User: The target is an ArsR/SmtB family transcription factor from Pseudomonadota.

Target sequence: MENEDAISALGALAQGTRLDTFRLLVRHEPDGLAAGDIVRQLDVPQNTLSAHLGILARAGLVRSARHSRSIIYRVDLDGLRALTLF

Starting antibody Fv, numbered sequentially along each chain: VH: EVQLQQSGPGLVKPSQTLSLTCAISGDSISNSDYAWNWIRQSPSRGLEWLGRTFYKKKWLNDYAVSVKSRITINPDTSKNQFSLQLNSVTPEDTAVYYCARIYDGDDDDDDDDDEDVWGQGTMVTVSS VL: QAVVTQPASVSGSPGQSITISCTGTSSDEAVMELVSWYQQHPGKAPKLIIYEVSKRPSGISYRFSGSKSGNTASLTISGLQAEDEANYYCSSQDAGLSFGGGTKVTVL

Predicted starting complex, target first:
Amino acid sequence: MENEDAISALGALAQGTRLDTFRLLVRHEPDGLAAGDIVRQLDVPQNTLSAHLGILARAGLVRSARHSRSIIYRVDLDGLRALTLF
Amino acid sequence: EVQLQQSGPGLVKPSQTLSLTCAISGDSISNSDYAWNWIRQSPSRGLEWLGRTFYKKKWLNDYAVSVKSRITINPDTSKNQFSLQLNSVTPEDTAVYYCARIYDGDDDDDDDDDEDVWGQGTMVTVSS
Amino acid sequence: QAVVTQPASVSGSPGQSITISCTGTSSDEAVMELVSWYQQHPGKAPKLIIYEVSKRPSGISYRFSGSKSGNTASLTISGLQAEDEANYYCSSQDAGLSFGGGTKVTVL
């Protein structure tokens, strides 16, 4: 992991909702959560959460997958591992 | 065949609570494959999802941010129906209100056709 | 603040194909993986015509097809007929449902 990648990842976590979201997703490995699950558990506005999920995904900390008629969000374990080893 | 029949008053005074009911025939409200939604439509806002209730090991709710502080959606399993309560209404809440059954389950069978079922719509006017 | 945007109107002549776009506005592009399309004639409830981007419910004509490229979903109506004149809404799924502003289709 380059310094620029680490700065980007740390910057993505340097906001309360994004940190809470990331920690919640870590607790729900390996199953992950849908956006509605995150909204209900963190009591955050859904439009705000959508923006934060985008930031976390672009930073390589979160990934998503379609499962049936839901989008499931998980920690990007490769991204997390790279950051912890930096 | 699944049908949704709406009932409730079409005129509500400002500051009061808008109350609607959607009765289900041909399916159970506890069917975990579906969510039970309220959606409204007005010329100024178009289609606007308000929220839903659904059973997934327990009863859960999702509400749109715009109405979250004022809305309650309740299932009634004994009557096989679900309700909408919207508190503290203003003229901006004037709309046609729809209930709808929308698929929200796991799709293990690809050959099944999942169709929405919508109620007939209820025009609700908020006026003094 | 709409999660998805649509053109206000599209027109075509009978027998032509038309396409309606639905573009996501969220920084989370995953919300476009589960786009649905609804048809609504005046005075009636919306009717689901496409789900999961490209699937048709039973009873929906094969003239309706859906696709996605990047952050834009598309509804194509081939062999345009007078009965296709209606409003069309796309929807995306995040923590709930979000509807586009609707597209009026006019058959010339």
């Amino acid at each position: 992991m380059e310094n620029e990648d680490a700065i980007s990842a740390l910057g993505a976590l340097a906001q309360g909702t994004r940190l809470d979201t990331f920690r919640l997703l870590v607790r729900h490995e390996p199953d992950g959560l849908a956006a509605g699950d995150i909204v209900r558990q963190l009591d955050v506005p859904q439009n705000t959460l959508s923006a934060h999920l985008g930031i976390l995904a672009r930073a390589g900390l979160v990934r998503s997958a379609r499962h049936s008629r839901s989008i499931i969000y998980r920690v990007d374990l490769d991204g997390l591992r790279a950051l912890t080893l930096f | 065949e699944v049908q949704l029949q709406q009932s409730g008053p079409g005129l509500v005074k400002p500051s009061q609570t808008l109350s609607l009911t959607c009765a289900i025939s041909g399916d159970s409200i506890s069917n975990s494959d579906y969510a039970w939604n309220w959606i409204r439509q007005s010329p100024s806002r178009g289609l606007e999802w308000l929220g839903r209730t659904f059973y997934k090991k327990k009863w859960l709710n999702d509400y749109a941010v715009s109405v979250k502080s004022r809305i309650t959606i309740n299932p009634d399993t004994s009557k096989n129906q679900f309700s909408l309560q919207l508190n503290s209404v203003t003229p901006e809440d004037t709309a046609v209100y729809y209930c709808a059954r929308i698929y929200d389950g796991d799709d293990d069978d690809d050959d099944d056709d999942d169709e929405d079922v919508w109620g007939q719509g209820t025009m609700v006017t908020v006026s003094s | 603040q709409a999660v998805v945007t649509q053109p206000a109107s599209v027109s075509g002549s009978p027998g032509q194909s038309i396409t309606i776009s639905c573009t996501g506005t969220s920084s989370d592009e995953a919300v476009m993986e589960l786009v649905s399309w609804y048809q609504q004639h005046p005075g009636k409830a919306p009717k689901l015509i496409i789900y999961e981007v490209s699937k048709r419910p039973s009873g929906i004509s094969y003239r309706f097809s859906g696709s996605k490229s990047g952050n834009t979903a598309s509804l194509t109506i081939s062999g345009l007929q007078a009965e296709d004149e209606a409003n069309y809404y796309c929807s995306s799924q995040d923590a709930g449902l979000s509807f586009g502003g609707g597209t009026k289709v006019t058959v010339l």

Model: The structures and binding effects here are computed, not measured, and may be mistaken.

User: Light-chain Asp28, in CDR-L1, lies against the target's Tyr73 and hydrogen-bonds to it. If D28N were made, would binding suffer?

Model: No, binding is predicted to improve. Asn28 bonds to both Tyr73 and Ser50 of the target, while light-chain Ser26 gives up its bond to Ser50. An amide can donate as well as accept hydrogen bonds, which probably suits these hydroxyls. This becomes the best design so far.

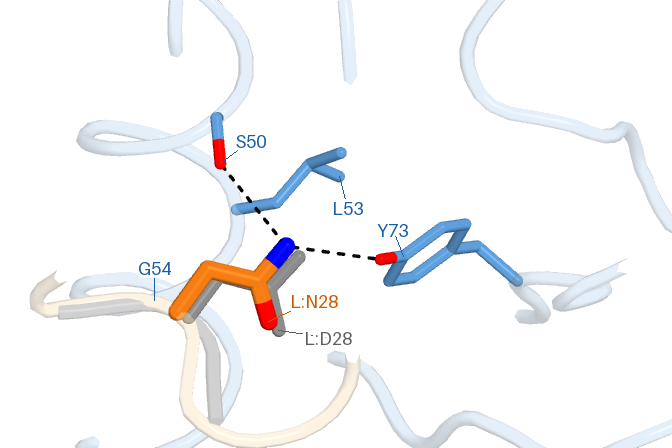
Light-chain D28N near the target's Ser50 and Tyr73, with the old side chain gray, the new one orange and target residues blue. In every panel, a dashed line is a polar contact in that particular model; only those that persist from model to model count as bonds in the text.

User: Heavy-chain Asp104, in CDR-H3, grazes the target's Arg69 and Ser70. Is the interaction likely to be reinforced by D104T?

Model: No, it is predicted to stay about the same. Thr104 only skims Arg69, so the position seems too peripheral to matter much. The mutation is not kept.

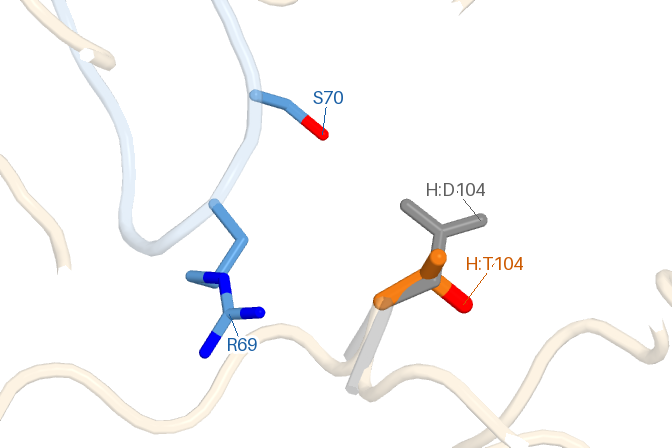
Heavy-chain D104T with the target's Arg69 and Ser70.

User: Light-chain framework Tyr51 rests against the target's Arg69, and Asp94, in CDR-L3, brushes its Ala35 and Ser50. Does light-chain Y51S/D94G improve binding?

Model: No, predicted binding worsens, and the pair is dropped. Ser51 has no lasting target contact, and Gly94 just brushes Ala35. Losing an aromatic ring beside the arginine is a plausible cause, though glycine could also loosen its loop.

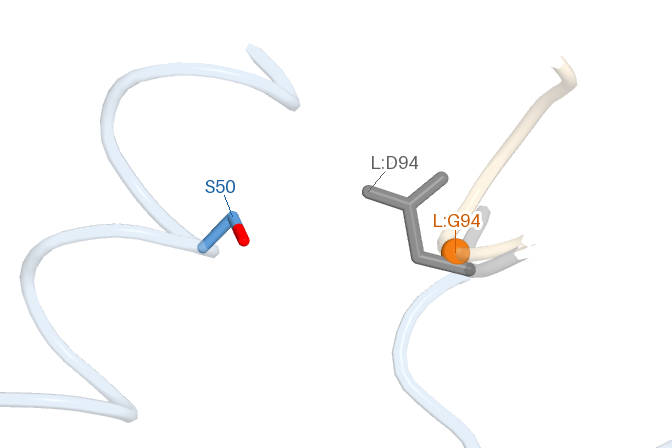
Light-chain D94G with the target's Ser50.

User: Light-chain Leu34, in CDR-L1, nestles among the target's Arg66, Arg69, Ser70 and Ile71, while heavy-chain Asp104 sits at the fringe. Is heavy-chain D104S with light-chain L34F a stronger binder, a weaker binder or no change?

Model: A much weaker binder, by prediction, so neither is kept. Ser104 loses touch with the target, while Phe34 keeps leucine's partners and adds Ser68. The ring may be too bulky here, but the contacts don't explain so large a drop, and neither mutation is tested alone.

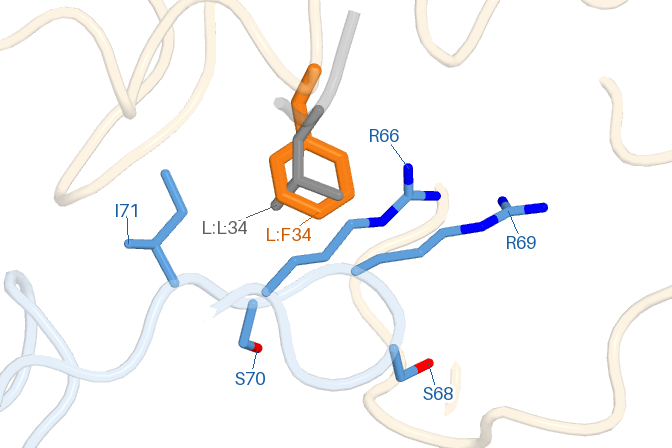
Light-chain L34F among the target's Arg66, Ser68, Arg69, Ser70 and Ile71.

User: Light-chain Asp94 makes only glancing contact with the target's Ala35 and Ser50. Can I order D94V without worrying about losing binding?

Model: No, binding is expected to drop, so Asp94 stays. Val94 meets the target's Gln46 and Ser50, but heavy-chain Val65 loses Gln46, and light-chain Ala95 trades the target's Ala35 for Val39. A branched, nonpolar side chain may push its neighbours out of place.

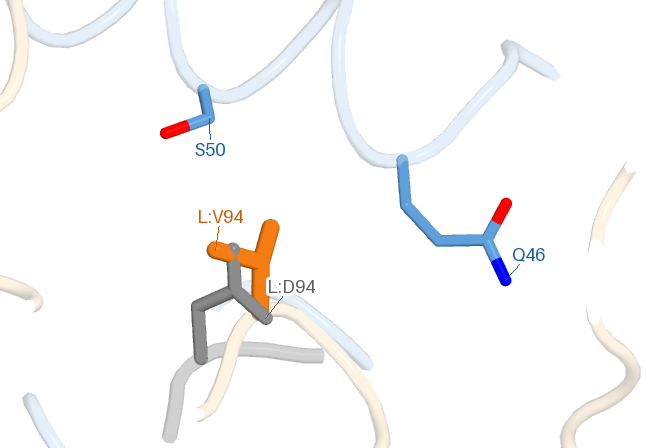
Light-chain D94V with the target's Gln46 and Ser50.

User: Heavy-chain Asp108, in CDR-H3, just reaches the target's Ser68. If D108T were made, would binding suffer?

Model: No, it is predicted to hold steady. Thr108 sits more snugly against Ser68, but that small contact with a target loop apparently adds little. It is not carried forward.

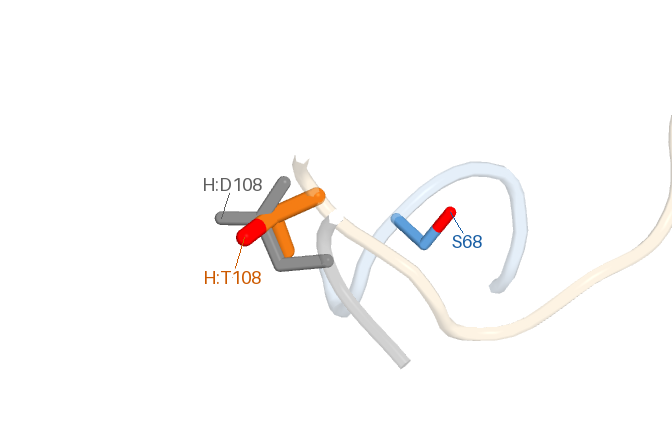
Heavy-chain D108T beside the target's Ser68.

User: Heavy-chain Tyr103, in CDR-H3, leans on the target's Arg69, and light-chain Asn28 bonds to its Ser50 and Tyr73. Is the interaction likely to be reinforced by heavy-chain Y103W with light-chain N28D?

Model: No, it is predicted to be badly undermined, and both are discarded. Trp103 keeps Arg69 and adds a hydrogen bond to the target's Ser68, while Asp28 loses the Ser50 bond. Undoing the earlier gain probably accounts for some of the loss, and tryptophan's bulk may add to it.

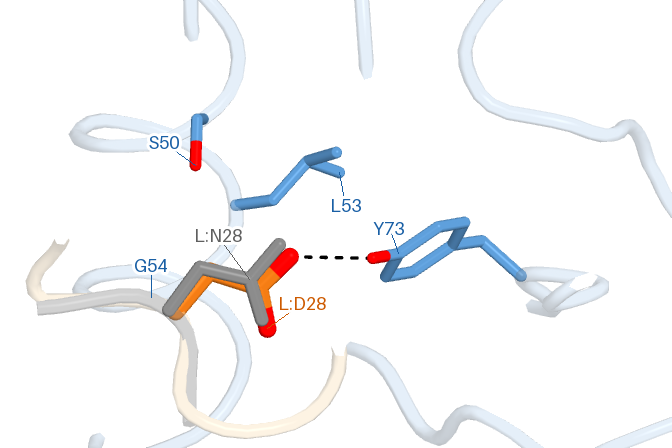
Light-chain N28D with the target's Ser50, Leu53, Gly54 and Tyr73.

User: With light-chain Asn28 still bridging the target's Ser50 and Tyr73, does N28Y improve binding?

Model: No, it makes modelled binding worse. Tyr28 loses both bonds and merely grazes Ser50, and heavy-chain Val65 slips off the target's Gln46. The ring is probably too large to put a polar group where the amide sits, so Asn28 stays.

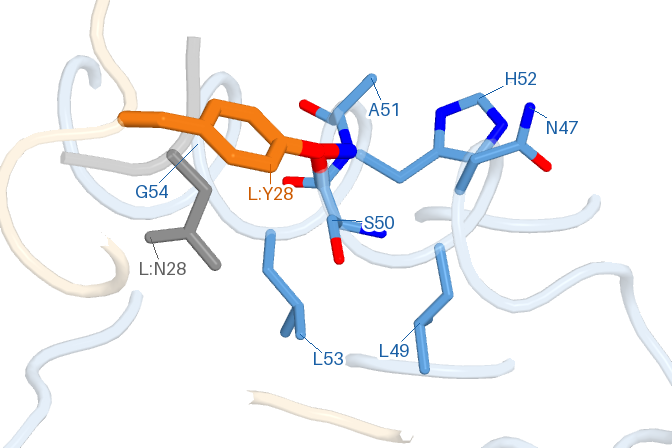
Light-chain N28Y beside the target's stretch from Asn47 to Gly54.

User: Heavy-chain Phe54, in CDR-H2, skims the target's Arg40, and light-chain Leu34 contacts its Arg66, Arg69, Ser70 and Ile71. Which bin takes heavy-chain F54M with light-chain L34V: stronger, weaker or no change?

Model: Stronger, as predicted, making this the best design so far. Met54 still only skims Arg40, and Val34 keeps leucine's partners. Nearby, light-chain Tyr38 gains a hydrogen bond to Arg69, and light-chain Glu52 gains a backbone bond to Arg66. The smaller valine may let this target loop settle closer, although methionine's share is unknown.

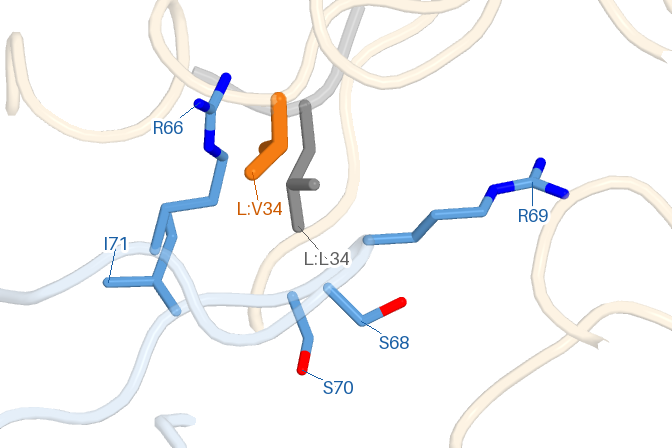
Light-chain L34V among the target's Arg66, Ser68, Arg69, Ser70 and Ile71.

User: Heavy-chain Asp104 now brushes the target's Ser70, and light-chain Ala95, in CDR-L3, fits against its Ala35 and Gln46. Can I order heavy-chain D104T with light-chain A95Q without risking binding?

Model: No, predicted binding falls, so both are set aside. Thr104 stays marginal. Gln95 adds contact with the target's Val39 and bonds to its Gln46 backbone, but light-chain Glu33 and Glu52 lose their backbone bonds to the target's Arg66. Since D104T alone was neutral earlier, the longer glutamine is the likelier cause, perhaps by shifting the light chain.

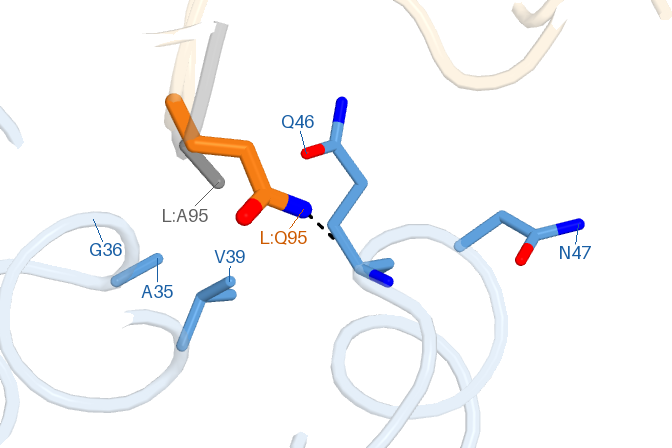
Light-chain A95Q near the target's Ala35, Val39 and Gln46.

User: In the best design so far, light-chain Asp94 touches and hydrogen-bonds to the target's Tyr73, while neighbouring Gly96 hardly reaches its Gln46. If light-chain D94Y/G96L were made, would binding suffer?

Model: No, the prediction is that it improves. Tyr94 keeps the Tyr73 bond and spreads across the target's Ala35, Ser50 and Ile71. Leu96 lies against Gln46 and bonds to it through its own backbone. Both plausibly fill unused space, and tyrosine does so while retaining a polar tip. The pair is carried forward, with the credit undivided.

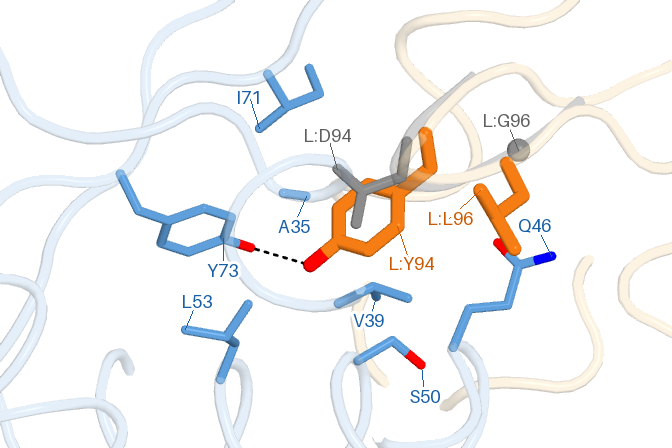
Light-chain D94Y/G96L with the target's Ala35, Gln46, Ser50, Ile71 and Tyr73.

User: Heavy-chain Tyr103 rests on the target's Arg69, and light-chain Ala30, in CDR-L1, lightly touches its Ser64, Ile71 and Tyr73. Is the interaction likely to be reinforced by heavy-chain Y103T with light-chain A30T?

Model: Yes, the prediction has it reinforced, giving a new best design so far. Thr103 still contacts Arg69, Thr30 settles against Ile71, and light-chain Ser36 gains a hydrogen bond to Arg69. Threonine's methyl group may suit the isoleucine, and a smaller residue at 103 may give the arginine room. Either could drive the gain.

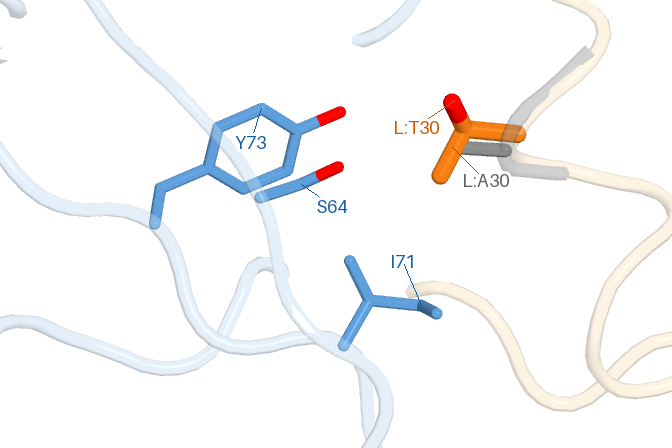
Light-chain A30T with the target's Ser64, Ile71 and Tyr73.

User: Light-chain Asn28 now bonds to the target's Ser50 backbone and Tyr73 and touches its Gly54, while light-chain Leu96 holds its Gln46. Does light-chain N28D/L96V improve binding?

Model: No, computed binding is far worse, and the pair is rejected. Asp28 touches Ser50 but loses both hydrogen bonds, Val96 hardly reaches Gln46, and light-chain Ser98 loses its Gln46 bond. Aspartate cannot donate to a backbone carbonyl, and valine is shorter than leucine, so both may contribute.

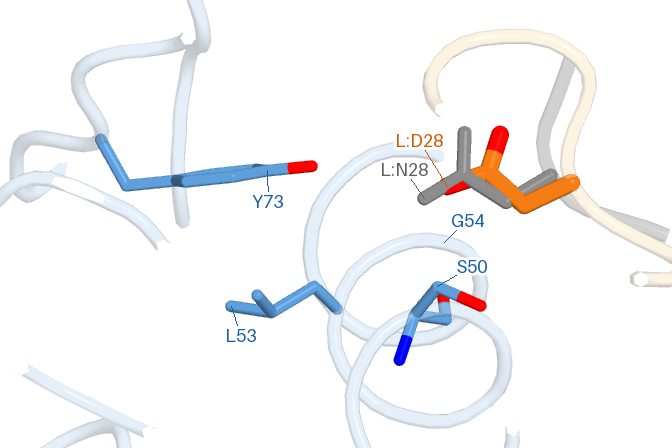
Light-chain N28D near the target's Ser50, Gly54 and Tyr73.

User: In CDR-H3, heavy-chain Gly105 skirts the target's loop from His67 to Ser70, and Asp106 grazes its His67. Would you sort heavy-chain G105R/D106E as stronger, weaker or no change?

Model: No change is predicted, so it is not adopted. Arg105 makes a backbone bond to Ser70. Glu106 makes one to His67 and touches the target's Ala34 and Ile72, but also approaches its Asp37. Repulsion between those acids may cancel the added contacts.

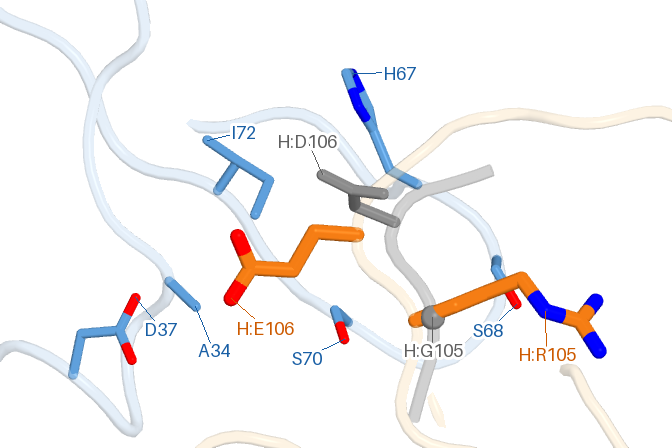
Heavy-chain G105R/D106E with the target's Ala34, Asp37, His67, Ser70 and Ile72.

User: Also in CDR-H3, heavy-chain Asp107 brushes the target's His67 and Ser68, and Asp109 has no consistent contact. Can I order heavy-chain D107G/D109N without worrying about losing binding?

Model: Yes, binding is expected to hold steady. Gly107 is out of contact and Asn109 just skims Ser68, suggesting that these aspartates contribute little. The best design so far stands.

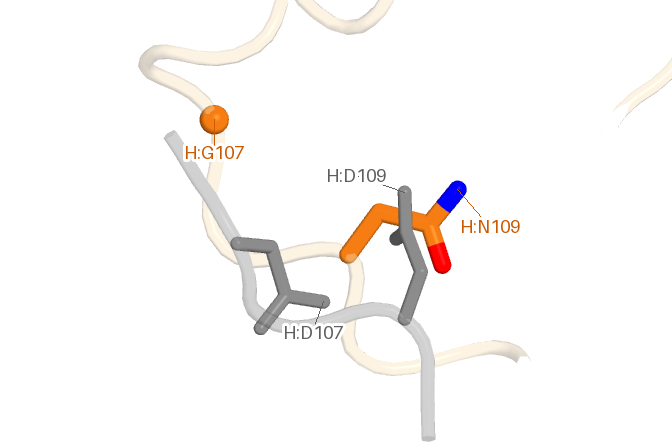
Heavy-chain D107G/D109N, with the old binder laid onto the new pose and no target residue close enough to be drawn.

User: Heavy-chain Asp116, in CDR-H3, forms a salt bridge with the target's Arg69, and light-chain Ala95 sits against its Ala35 and Gln46. If heavy-chain D116G and light-chain A95R were made, would binding suffer?

Model: Yes, severely, according to the prediction, and neither is kept. The modelled complex is too uncertain to read contacts from. Glycine removes a charge partner for Arg69, and arginine may not fit in alanine's space, but both explanations are conjecture.

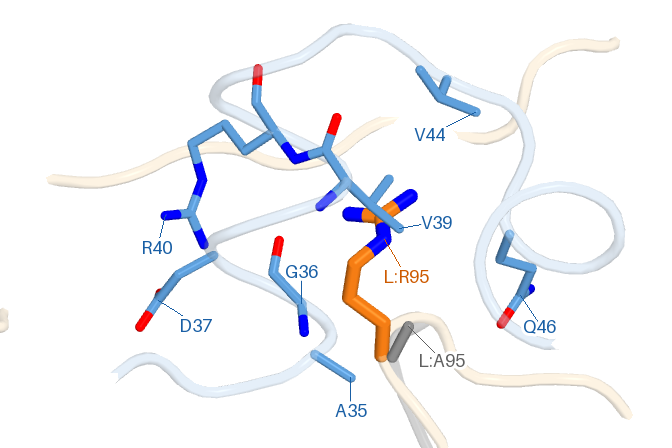
Light-chain A95R, with the variant laid onto the earlier design's pose, near the target's Ala35, Val39, Arg40 and Gln46.

User: Which design is best overall, and what does this target want from a binder?

Model: The best carries heavy-chain F54M/Y103T and light-chain D28N/A30T/L34V/D94Y/G96L. It is predicted to bind far better than the start, with a confidently modelled interface.

Its sequence: VH: EVQLQQSGPGLVKPSQTLSLTCAISGDSISNSDYAWNWIRQSPSRGLEWLGRTMYKKKWLNDYAVSVKSRITINPDTSKNQFSLQLNSVTPEDTAVYYCARITDGDDDDDDDDDEDVWGQGTMVTVSS VL: QAVVTQPASVSGSPGQSITISCTGTSSNETVMEVVSWYQQHPGKAPKLIIYEVSKRPSGISYRFSGSKSGNTASLTISGLQAEDEANYYCSSQYALLSFGGGTKVTVL

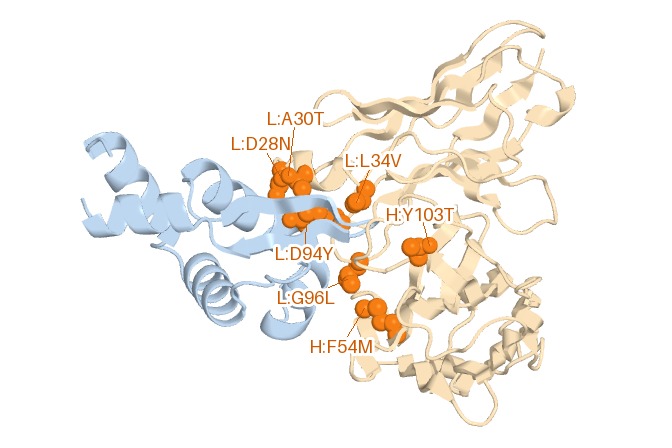
The whole final complex, with the target pale blue, the binder pale orange and side chains that differ from the start as orange spheres.

The predictions favor an interface carried mostly by the light chain. At the target's Ser50 and Tyr73, they favor a compact amide that can donate hydrogen bonds, light-chain Asn28, which is the only gain isolated by a single mutation. Alongside it, they favor a hydroxyl-bearing ring at light-chain 94, a small residue at 95 and leucine at 96 against the target's Gln46.

Around the target's Arg69 and Ile71, they favor modest, branched side chains: light-chain Thr30 and Val34, and heavy-chain Thr103. Arg69 is also held by the ring of light-chain Tyr51, hydrogen bonds from light-chain Ser36, Tyr38 and Gln93, and salt bridges from heavy-chain Asp114 and Asp116. Further salt bridges pair light-chain Glu52 with the target's Arg66, and heavy-chain Asp62 and Lys68 with its Arg40 and Asp43.

The predictions disfavor aspartate or tyrosine at light-chain 28 and valine at 94. On the less certain evidence of paired mutations, they also disfavor larger residues at light-chain 34 and 95 or heavy-chain 103, and removing light-chain Tyr51 or heavy-chain Asp116. Mutations confined to heavy-chain 104 to 109 make little predicted difference, even when they add contacts.